The target is a universal stress protein from Gammaproteobacteria: MENYRHILLALDFSEHHPKVAERALDLAHKHEAKLSLIHVVENLPIGDTSYGPIVPFDLDLTEQMVESARQRLNQLAVSLQLPKENVYVEIGSPKAEIVRVAEENGVDLIVVGSHGRHGIALLLGSTAGSVIHHAKCDVLAVRLRADE

The starting antibody Fv, with heavy (H:) and light (L:) chains each numbered sequentially: VH: EVQLLESGGGLVQPGGSLRLSCAASGFTISDFPMSWVRQAPGKGLEWVSSIIIILGLKYYADSVKGRFTISRDNSKNTLYLQMNSLRAEDTAVYYCARLGAADSDDPDDGPVWGQGTTVTVSS VL: QAVLTQPASLSASPGASASLTCTLRSGINVGSYYIYWYQQKPGSPPQYLLRYYSDSNKQQGSGVPSRFSGSKDASANAGILLISGLQSEDEADYYCMILLHARLVFGGGTKLTVL

Predicted complex (target, then binder):
């Protein structure tokens, strides 16, 4: 059986992200694979743009969101002793950025969470579904249970 | 000044239980991954267990899985190791260890070890 | 198939240099990991010496003399602890360590004898 060599864990810092991280860590350990982390800060706002991009975004809010995300991801990287080159904070579309980073860095497995409980609980999250459709490597979607 | 102080070691019969404590000072225990490492007489260092920050995940060496439980009490800034079903091969000095911050060249962010507490499992 | 392999012993003369190796198992690339080094003298806990990832990402332990340095040999898949200008107090056991997916892994240790 061919081992994965580089696993990319995509995190959204939801209450369920420990389950996604645990699965990725277990696979990385079993395959003796390198682990990298990614978090994508989404562009905002979305629903206000009926007139196109004439509504200015709050650049200070975007900078605050990126810094908060970087701080949280760095705390996890400290726990895992991951070097900075294995830690990605990106801005944009999660599906596009996750796939791009995976391709640029020779990732052969992407691990994402998928939503589990909202009446549409059996649907993959939009990020997981889009990553599966567009990635050129294997994708593992970890089922996220809603709290019962 | 960063310090780790282990306690709770002692002599115990096979099959017995013991709880080790590691009091941390000079830093907040929840900010760093924490580990237990042991060293049997005349032997090398052996990792026992770790707890990692943010995720709260706990990992154990195969030799102790199911018998040992790592935990921490952030309000007391203390790490614990509950050891059950003790065996003679668990006889060792047990060290509490903090790993340093990744990507820091600051010597104050480096790993810190306690002085150790001795566990002897003997009839 | 130990994850980290260290020679059991090494001897060197005072004033010389000692190069201690820590070889990772095939399939685990030394370039992807911090290599930690510890010194231990009889009756004492291990003492942190340094860690090495790259020349731009490394850390010397507090109070550790600059004659201790870390490097990597990619062709040998190994971390290296170099001790230059050996002194009698450098006689000790030396351990390497990596963090492998939230698990600490130690080498078996090298006993360094000076003269």
């Amino acid at each position: 059986m061919e081992n994965y060599r580089h696993i990319l864990l995509a995190l959204d810092f939801s209450e369920h992200h420990p389950k996604v991280a645990e699965r990725a860590l277990d696979l990385a350990h079993k395959h003796e694979a390198k682990l990298s982390l990614i978090h994508v800060v989404e562009n905002l706002p979305i629903g206000d743009t009926s007139y196109g991009p004439i509504v200015p975004f709050d650049l200070d809010l975007t900078e605050q969101m990126v810094e908060s995300a970087r701080q949280r991801l760095n705390q996890l990287a400290v726990s895992l002793q991951l070097p900075k080159e294995n830690v990605y904070v990106e801005i944009g579309s999660p599906k596009a950025e996750i796939v791009r980073v995976a391709e640029e860095n020779g990732v052969d497995l992407i691990v994402v969470g998928s939503h589990g409980r909202h009446g549409i609980a059996l649907l993959l999250g939009s990020t997981a579904g889009s990553v599966i459709h567009h990635a050129k490597c294997d994708v593992l979607a970890v089922r996220l249970r809603a709290d019962e | 000044e960063v310090q780790l102080l282990e306690s709770g070691g002692g002599l115990v019969q096979p099959g017995g239980s013991l709880r080790l404590s590691c009091a941390a000072s000079g830093f907040t225990i929840s900010d760093f991954p924490m580990s237990w490492v042991r060293q049997a007489p005349g032997k090398g260092l052996e990792w026992v267990s770790s707890i990692i920050i943010i995720l709260g995940l706990k990992y154990y060496a195969d030799s102790v899985k199911g018998r040992f439980t790592i935990s921490r009490d952030n309000s007391k800034n203390t790490l614990y190791l509950q050891m059950n079903s003790l065996r003679a091969e668990d006889t060792a000095v047990y060290y509490c260890a903090r790993l340093g911050a990744a990507d820091s060249d600051d010597p104050d962010d480096g790993p810190v070890w306690g002085q150790g507490t001795t566990v002897t499992v003997s009839s | 198939q130990a994850v980290l392999t260290q020679p059991a012993s090494l001897s060197a003369s005072p004033g010389a240099s000692a190069s201690l190796t820590c070889t990772l198992r095939s399939g685990i690339n030394v370039g992807s990991y911090y290599i930690y080094w510890y010194q231990q003298k009889p009756g004492s806990p291990p003492q942190y010496l340094l860690r090495y990832y790259s020349d731009s990402n490394k850390q010397q332990g507090s109070g550790v003399p600059s004659r201790f340095s870390g490097s990597k040999d990619a062709s040998a898949n190994a971390g290296i602890l170099l001790i230059s200008g050996l002194q009698s107090e450098d006689e000790a056991d030396y351990y390497c360590m990596i963090l492998l997916h939230a698990r600490l892994v130690f080498g078996g240790g090298t006993k360094l004898t000076v003269l």

All structures and binding effects here are computed rather than measured, so however plausible they look, they remain predictions.

Round 1 changes H:Leu57 to Asp and H:Gly100 to Ala. The leucine rests against target Glu22, and the glycine backbone hydrogen-bonds to target Gln81. The pair is predicted to weaken binding severely, so the start remains the working design. No reliable complex emerges. Aspartate may repel Glu22, or the added methyl may disturb the loop at Gln81.

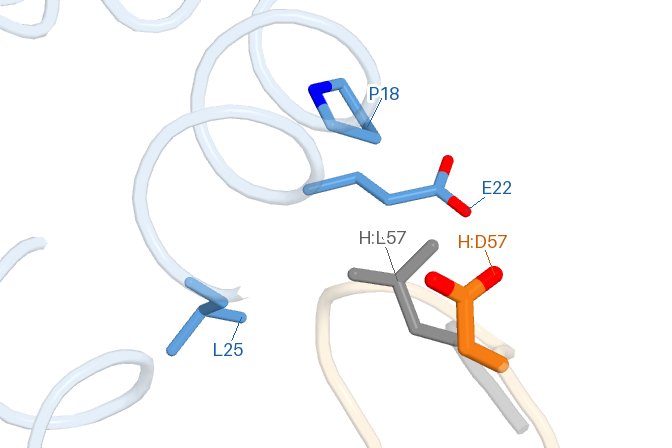
H:Leu57 to Asp, with the old side chain gray, the new one orange, and target Pro18, Glu22 and Leu25 blue. Dashes in these pictures mark polar contacts in a single prediction; some don't hold up in repeat predictions, and the text doesn't count them.

Round 2 makes three replacements: H:Ile54 to Ser, H:Tyr59 to Val and L:Leu100 to Ser. On the target, the isoleucine contacts Gln75, the tyrosine grazes Glu22, Leu25 and Asp26, and the leucine meets His29. This set is predicted to be very harmful. The antibody cannot be placed with confidence, possibly because three side chains facing target helices shrink at once.

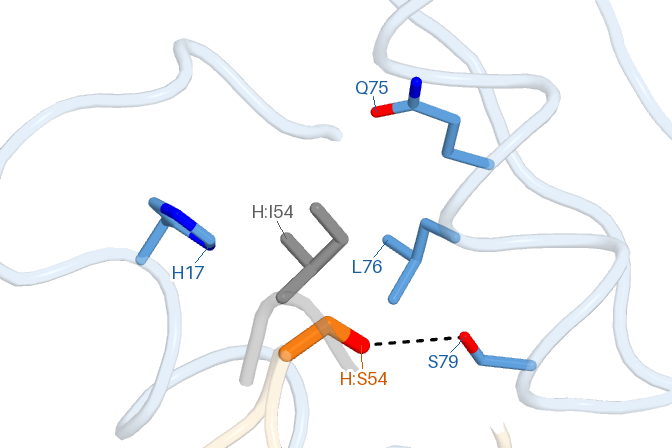
H:Ile54 to Ser, beside target His17, Gln75, Leu76 and Ser79.

Round 3 tries H:Leu55 to Tyr and L:His101 to Phe. The leucine sits among target Pro18, Ala21 and Leu76, while the histidine hydrogen-bonds to target His29 and the backbone of Ala28 and Ala33. Binding is predicted to weaken sharply, and the model finds no convincing arrangement. Tyrosine may be too bulky, and a phenylalanine side chain cannot make those hydrogen bonds.

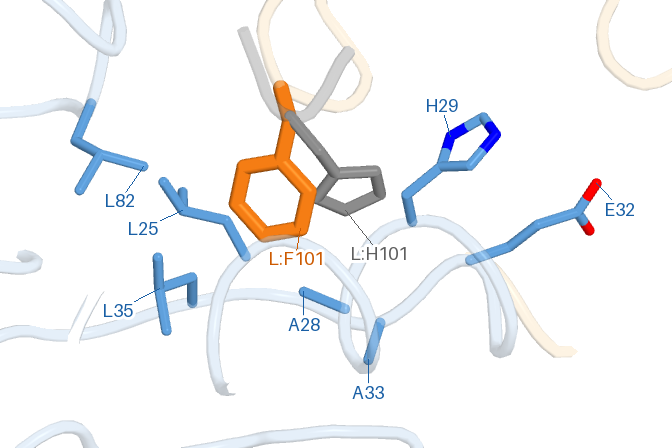
L:His101 to Phe, near target Ala28, His29, Glu32 and Ala33.

Round 4 revisits those two sites with H:Leu55 to Ser and L:His101 to Gln, and adds H:Ile53 to Tyr. The isoleucine touches target Gln75 and Ser79, with a backbone hydrogen bond to the latter. The combination is predicted to be highly harmful and gives no trustworthy structure. Lost nonpolar contact at H:55 is one possible cause.

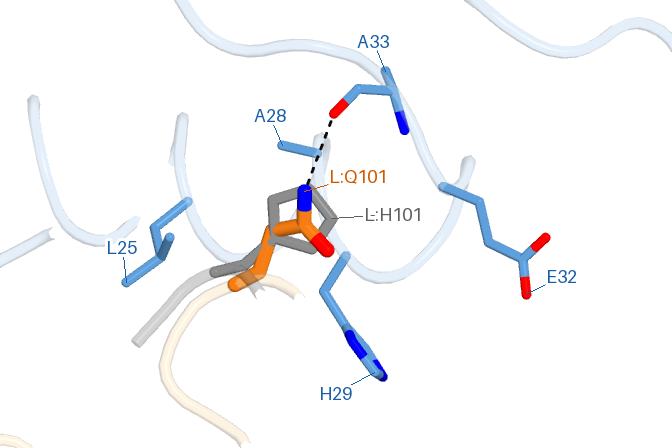
L:His101 to Gln, with target Leu25, Ala28, His29, Glu32 and Ala33.

Round 5 changes H:Pro33 to Tyr and H:Ala102 to Thr. The proline lies against target Ser79, and the alanine against target Val78 and Gln81. Together they are predicted to strengthen binding, and this becomes the working design. The threonine keeps Gln81 and H:Asp103 picks up Val78, although the tyrosine only skims Ser79 and L:His101 loses its bond to target His29. A better-seated heavy CDR3 loop may outweigh those losses.

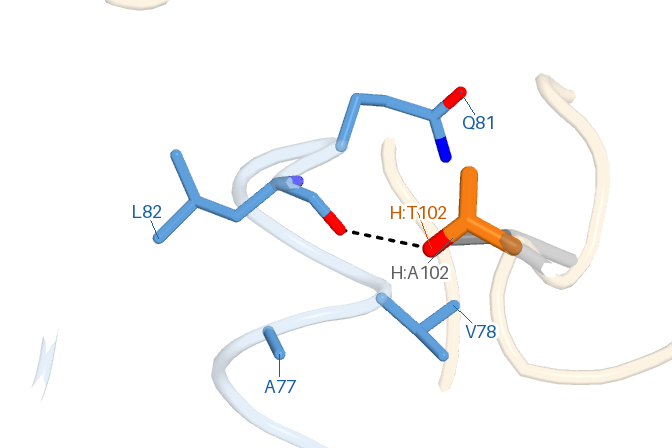
H:Ala102 to Thr, facing target Ala77, Val78, Gln81 and Leu82.

Round 6 takes L:Tyr53 to Ile and L:Arg103 to Thr. The tyrosine covers target Pro83 and Glu85, and the arginine leans on target His29. These replacements are predicted to weaken binding greatly and are dropped. Isoleucine reaches only Pro83 and threonine hardly meets His29, so thinning two separate patches may be the problem.

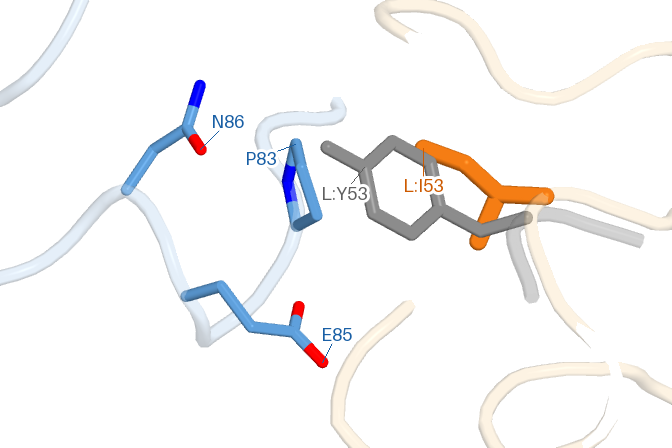
L:Tyr53 to Ile, next to target Pro83, Glu85 and Asn86.

Round 7 pairs H:Tyr33 to Ser, at the faint contact with target Ser79, with L:Tyr53 to Met, over target Pro83 and Glu85. The pair is predicted to be harmless, but offers no gain and is not kept. H:Ile52 and H:Ile53 engage Ser79, perhaps offsetting lost hydrogen bonds to target Gln81 and Glu85. Methionine also gives up Glu85, so that loss alone probably does not explain round 6.

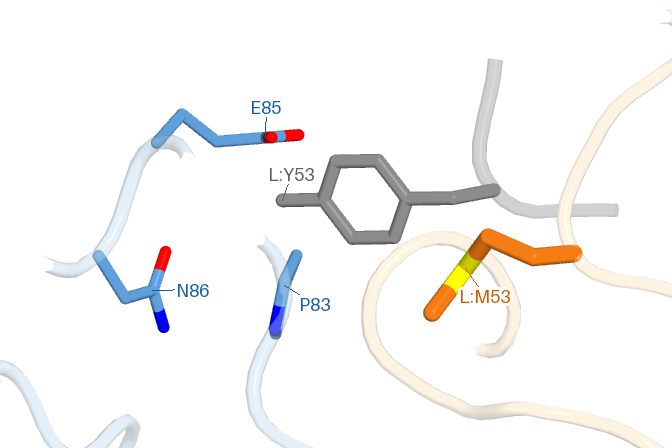
L:Tyr53 to Met, next to target Pro83, Glu85 and Asn86.

Round 8 changes H:Leu55 to Phe and H:Thr102 to Asp. The leucine contacts target Pro18, Ala21 and Leu76, and the threonine target Gln81. The prediction is much weaker binding, even though phenylalanine additionally reaches target His17 and Leu80. The new aspartate touches target Val78 instead of Gln81, while H:Asp103 loses Val78 and H:Ile54 loses target Ser79. Either the larger ring or the extra charge could be displacing its neighbors.

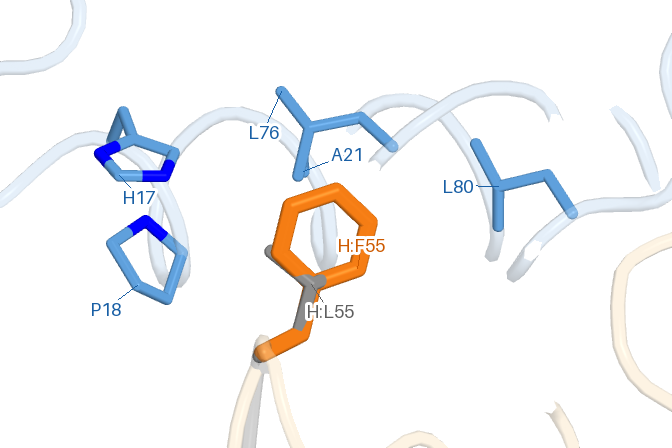
H:Leu55 to Phe, among target His17, Pro18, Ala21, Leu76 and Leu80.

Round 9 tests H:Thr102 to Val and L:Tyr34 to Ala, at residues touching target Gln81 and Pro83 respectively. This is predicted to be very harmful, with no dependable complex to inspect. Valine resembles threonine but lacks its hydroxyl, and alanine removes a ring well suited to stacking on proline. Either could matter.

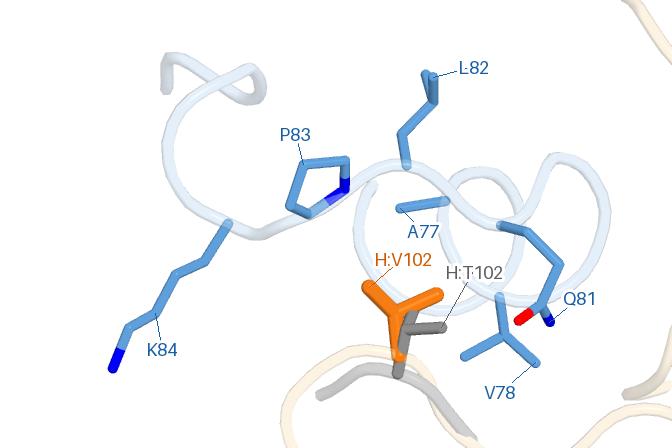
H:Thr102 to Val, near target Val78, Gln81, Leu82 and Pro83.

Round 10 combines H:Tyr33 to Phe, H:Leu99 to Lys and L:Leu99 to Ile. The tyrosine brushes target Ser79, both leucines touch target Gln81, and L:Leu99 also meets target Leu80. Predicted binding is essentially unchanged, and the working design stays. All three new residues contact Gln81, which may compensate for H:Ile54 leaving target Leu76 and Ser79.

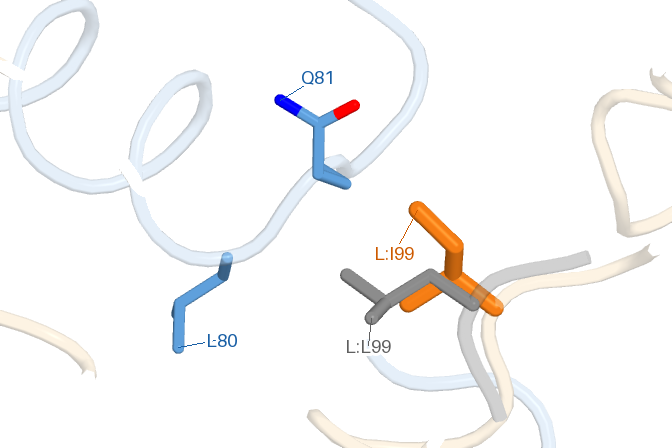
L:Leu99 to Ile, beside target Leu80 and Gln81.

Round 11 changes H:Leu99 to Arg, against target Gln81, and L:Ser54 to Asn, at the fringe of target Glu85. The two are predicted to weaken binding substantially. Asparagine remains peripheral, and arginine makes only glancing contact with Gln81. Since lysine is tolerated in round 10, arginine's bulky head is a likelier culprit than charge alone, though the contacts say little.

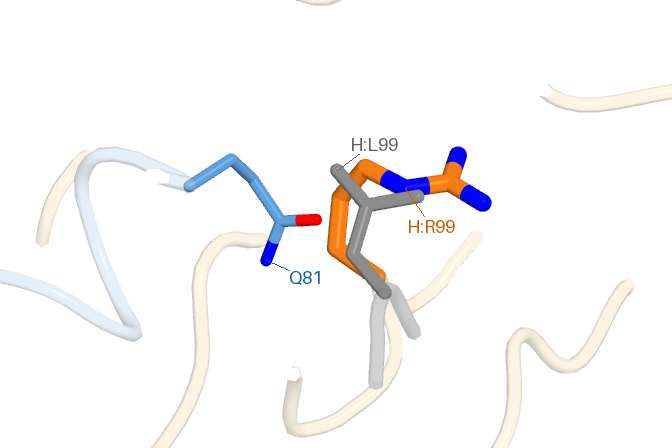
H:Leu99 to Arg, with target Gln81.

Round 12 returns H:Tyr33 to Pro and changes L:Leu99 to Asp. The tyrosine scarcely reaches target Ser79, while the leucine contacts target Leu80 and Gln81. This pair is predicted to be helpful and is carried forward. Proline fits against Ser79 and Gln81, and aspartate keeps Gln81. H:Ile52 also gains Ser79, H:Leu55 gains Leu80, and the L:Leu100 backbone bonds to target His29. That suggests closer seating overall, which neither replacement can claim alone.

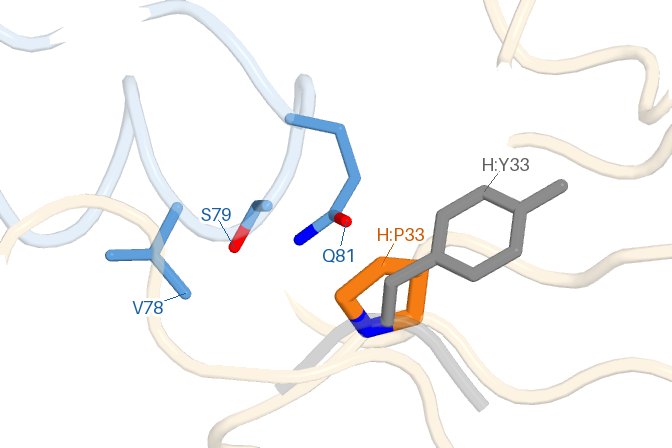
H:Tyr33 to Pro, facing target Val78, Ser79 and Gln81.

Round 13 takes H:Ile52 to Val, H:Leu57 to Met and H:Asp103 to Leu. These touch target Ser79, Glu22 and Val78, in that order. The set is predicted to be harmless, without enough benefit to keep. All three contacts survive, with methionine adding target Leu25 and leucine adding target Asn74 and Lys84. Extra contact here apparently buys little.

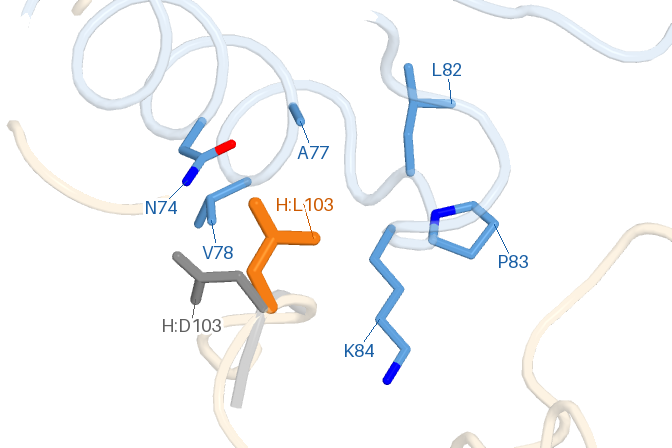
H:Asp103 to Leu, near target Asn74, Val78 and Lys84.

Round 14 tries H:Leu55 to Val and L:Asn57 to Lys. The leucine now touches target Pro18, Leu76 and Leu80, and the asparagine lies along target Lys84 and hydrogen-bonds to Glu85. Binding is predicted to weaken markedly. Lysine forms a salt bridge with Glu85, but valine falls short of Leu80 and H:Thr102 loses its bond to the target Leu82 backbone. A surface salt bridge may be poor compensation for a looser fit.

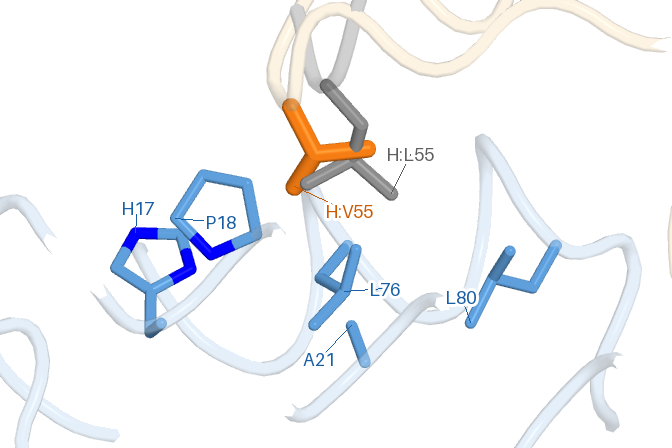
H:Leu55 to Val, among target Pro18, Ala21, Leu76 and Leu80.

Round 15 changes H:Ser30 to Gln, H:Leu99 to Gly and L:Ser32 to Asn. H:Ser30 has no consistent partner, the leucine touches target Gln81, and L:Ser32 touches target Lys34. The trio is predicted to strengthen binding and enters the working design. Glutamine stays unengaged, glycine nearly leaves Gln81, and asparagine retains Lys34. Elsewhere, H:Phe32 gains target Val78 and H:Ile54 gains target Leu76. Removing bulk may let the heavy loops settle, but the contacts do not establish a cause.

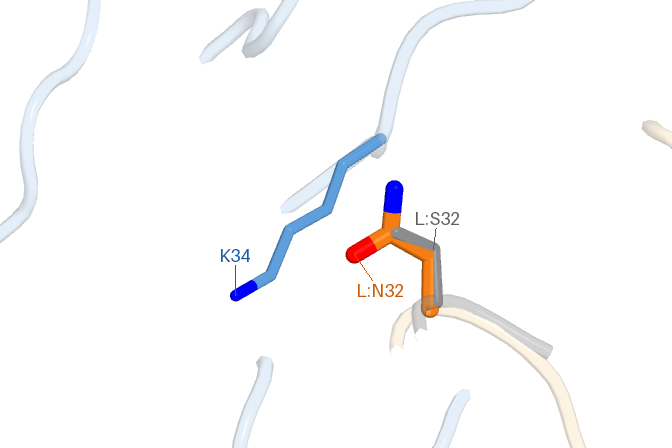
L:Ser32 to Asn, beside target Lys34.

Round 16 combines H:Leu57 to Phe, H:Tyr59 to Ile and L:Tyr33 to Phe. On the target, the leucine meets Glu22, H:Tyr59 meets Leu25, and L:Tyr33 grazes Glu32 and Ala33. The predicted effect is neutral, so nothing is retained. H:Phe57 spreads over target Pro18, Ala21, Glu22 and Leu25 while H:Ile59 loses contact, plausibly an even trade.

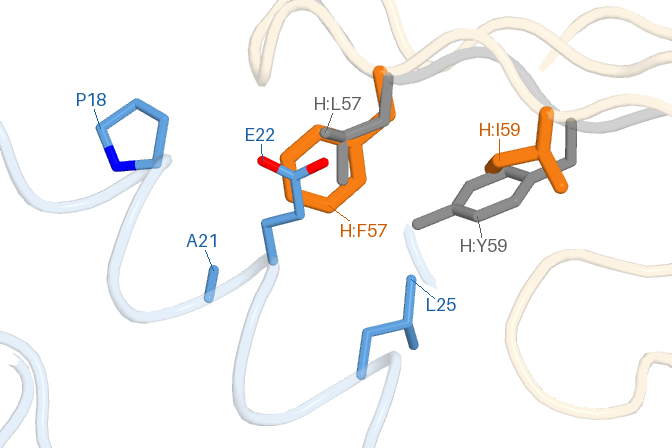
H:Leu57 to Phe and H:Tyr59 to Ile, with target Pro18, Ala21, Glu22 and Leu25.

Round 17 changes H:Asp31 to Leu and L:His101 to Trp. The aspartate skims target Gln75, Val78 and Ser79. The histidine contacts target Leu25, Ala28, His29 and Glu32 and bonds to the Ala33 backbone. The pair is predicted to be harmless but no better, and the working design stands. Leucine stays marginal, and tryptophan preserves the Ala33 bond, probably because it too has a ring NH. L:Leu100 lets go of His29 as L:Arg103 bonds to it.

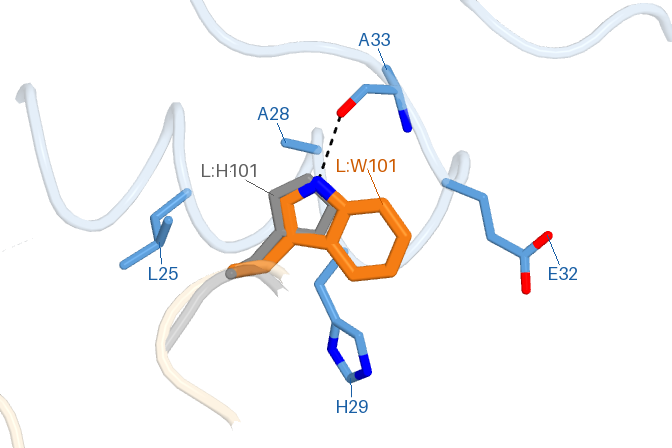
L:His101 to Trp, near target Leu25, Ala28, His29, Glu32 and Ala33.

The best design overall comes from round 15 and is predicted to bind far more strongly than the start. It differs by H:Ser30 to Gln, H:Leu99 to Gly, H:Ala102 to Thr, L:Ser32 to Asn and L:Leu99 to Asp.

Its sequence is: VH: EVQLLESGGGLVQPGGSLRLSCAASGFTIQDFPMSWVRQAPGKGLEWVSSIIIILGLKYYADSVKGRFTISRDNSKNTLYLQMNSLRAEDTAVYYCARGGATDSDDPDDGPVWGQGTTVTVSS VL: QAVLTQPASLSASPGASASLTCTLRSGINVGNYYIYWYQQKPGSPPQYLLRYYSDSNKQQGSGVPSRFSGSKDASANAGILLISGLQSEDEADYYCMIDLHARLVFGGGTKLTVL

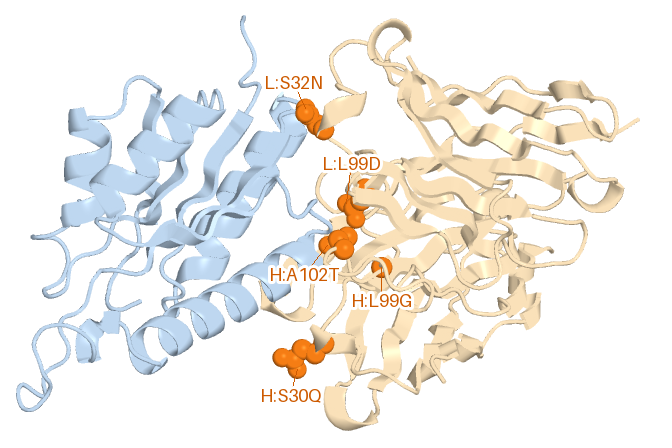
The whole final complex, with the target pale blue, the binder pale orange, and side chains that differ from the start as orange spheres.

For this target, the predictions favor nonpolar heavy CDR2 side chains against the helices, particularly H:Ile54 and a medium-sized H:Leu55 near target Pro18, Ala21 and Leu76. Around target Gln81 and Leu82, they favor compact residues and hydrogen bonds: H:Pro33, H:Gly99 and L:Asp99, with bonds from H:Gly100, H:Thr102 and L:Tyr36. The preferred light chain keeps L:Tyr34 and L:Tyr53 on target Pro83, L:Leu100 and L:Arg103 on target His29, and a ring with a hydrogen-bond donor at L:101 for the target Ala33 backbone.

Because the replacements come in groups, each single-position preference is an inference. With that caveat, the predictions argue against resizing H:55, placing aspartate at H:57 or H:102, putting arginine at H:99, or trimming the light-chain side chains that cover target His29 and Pro83.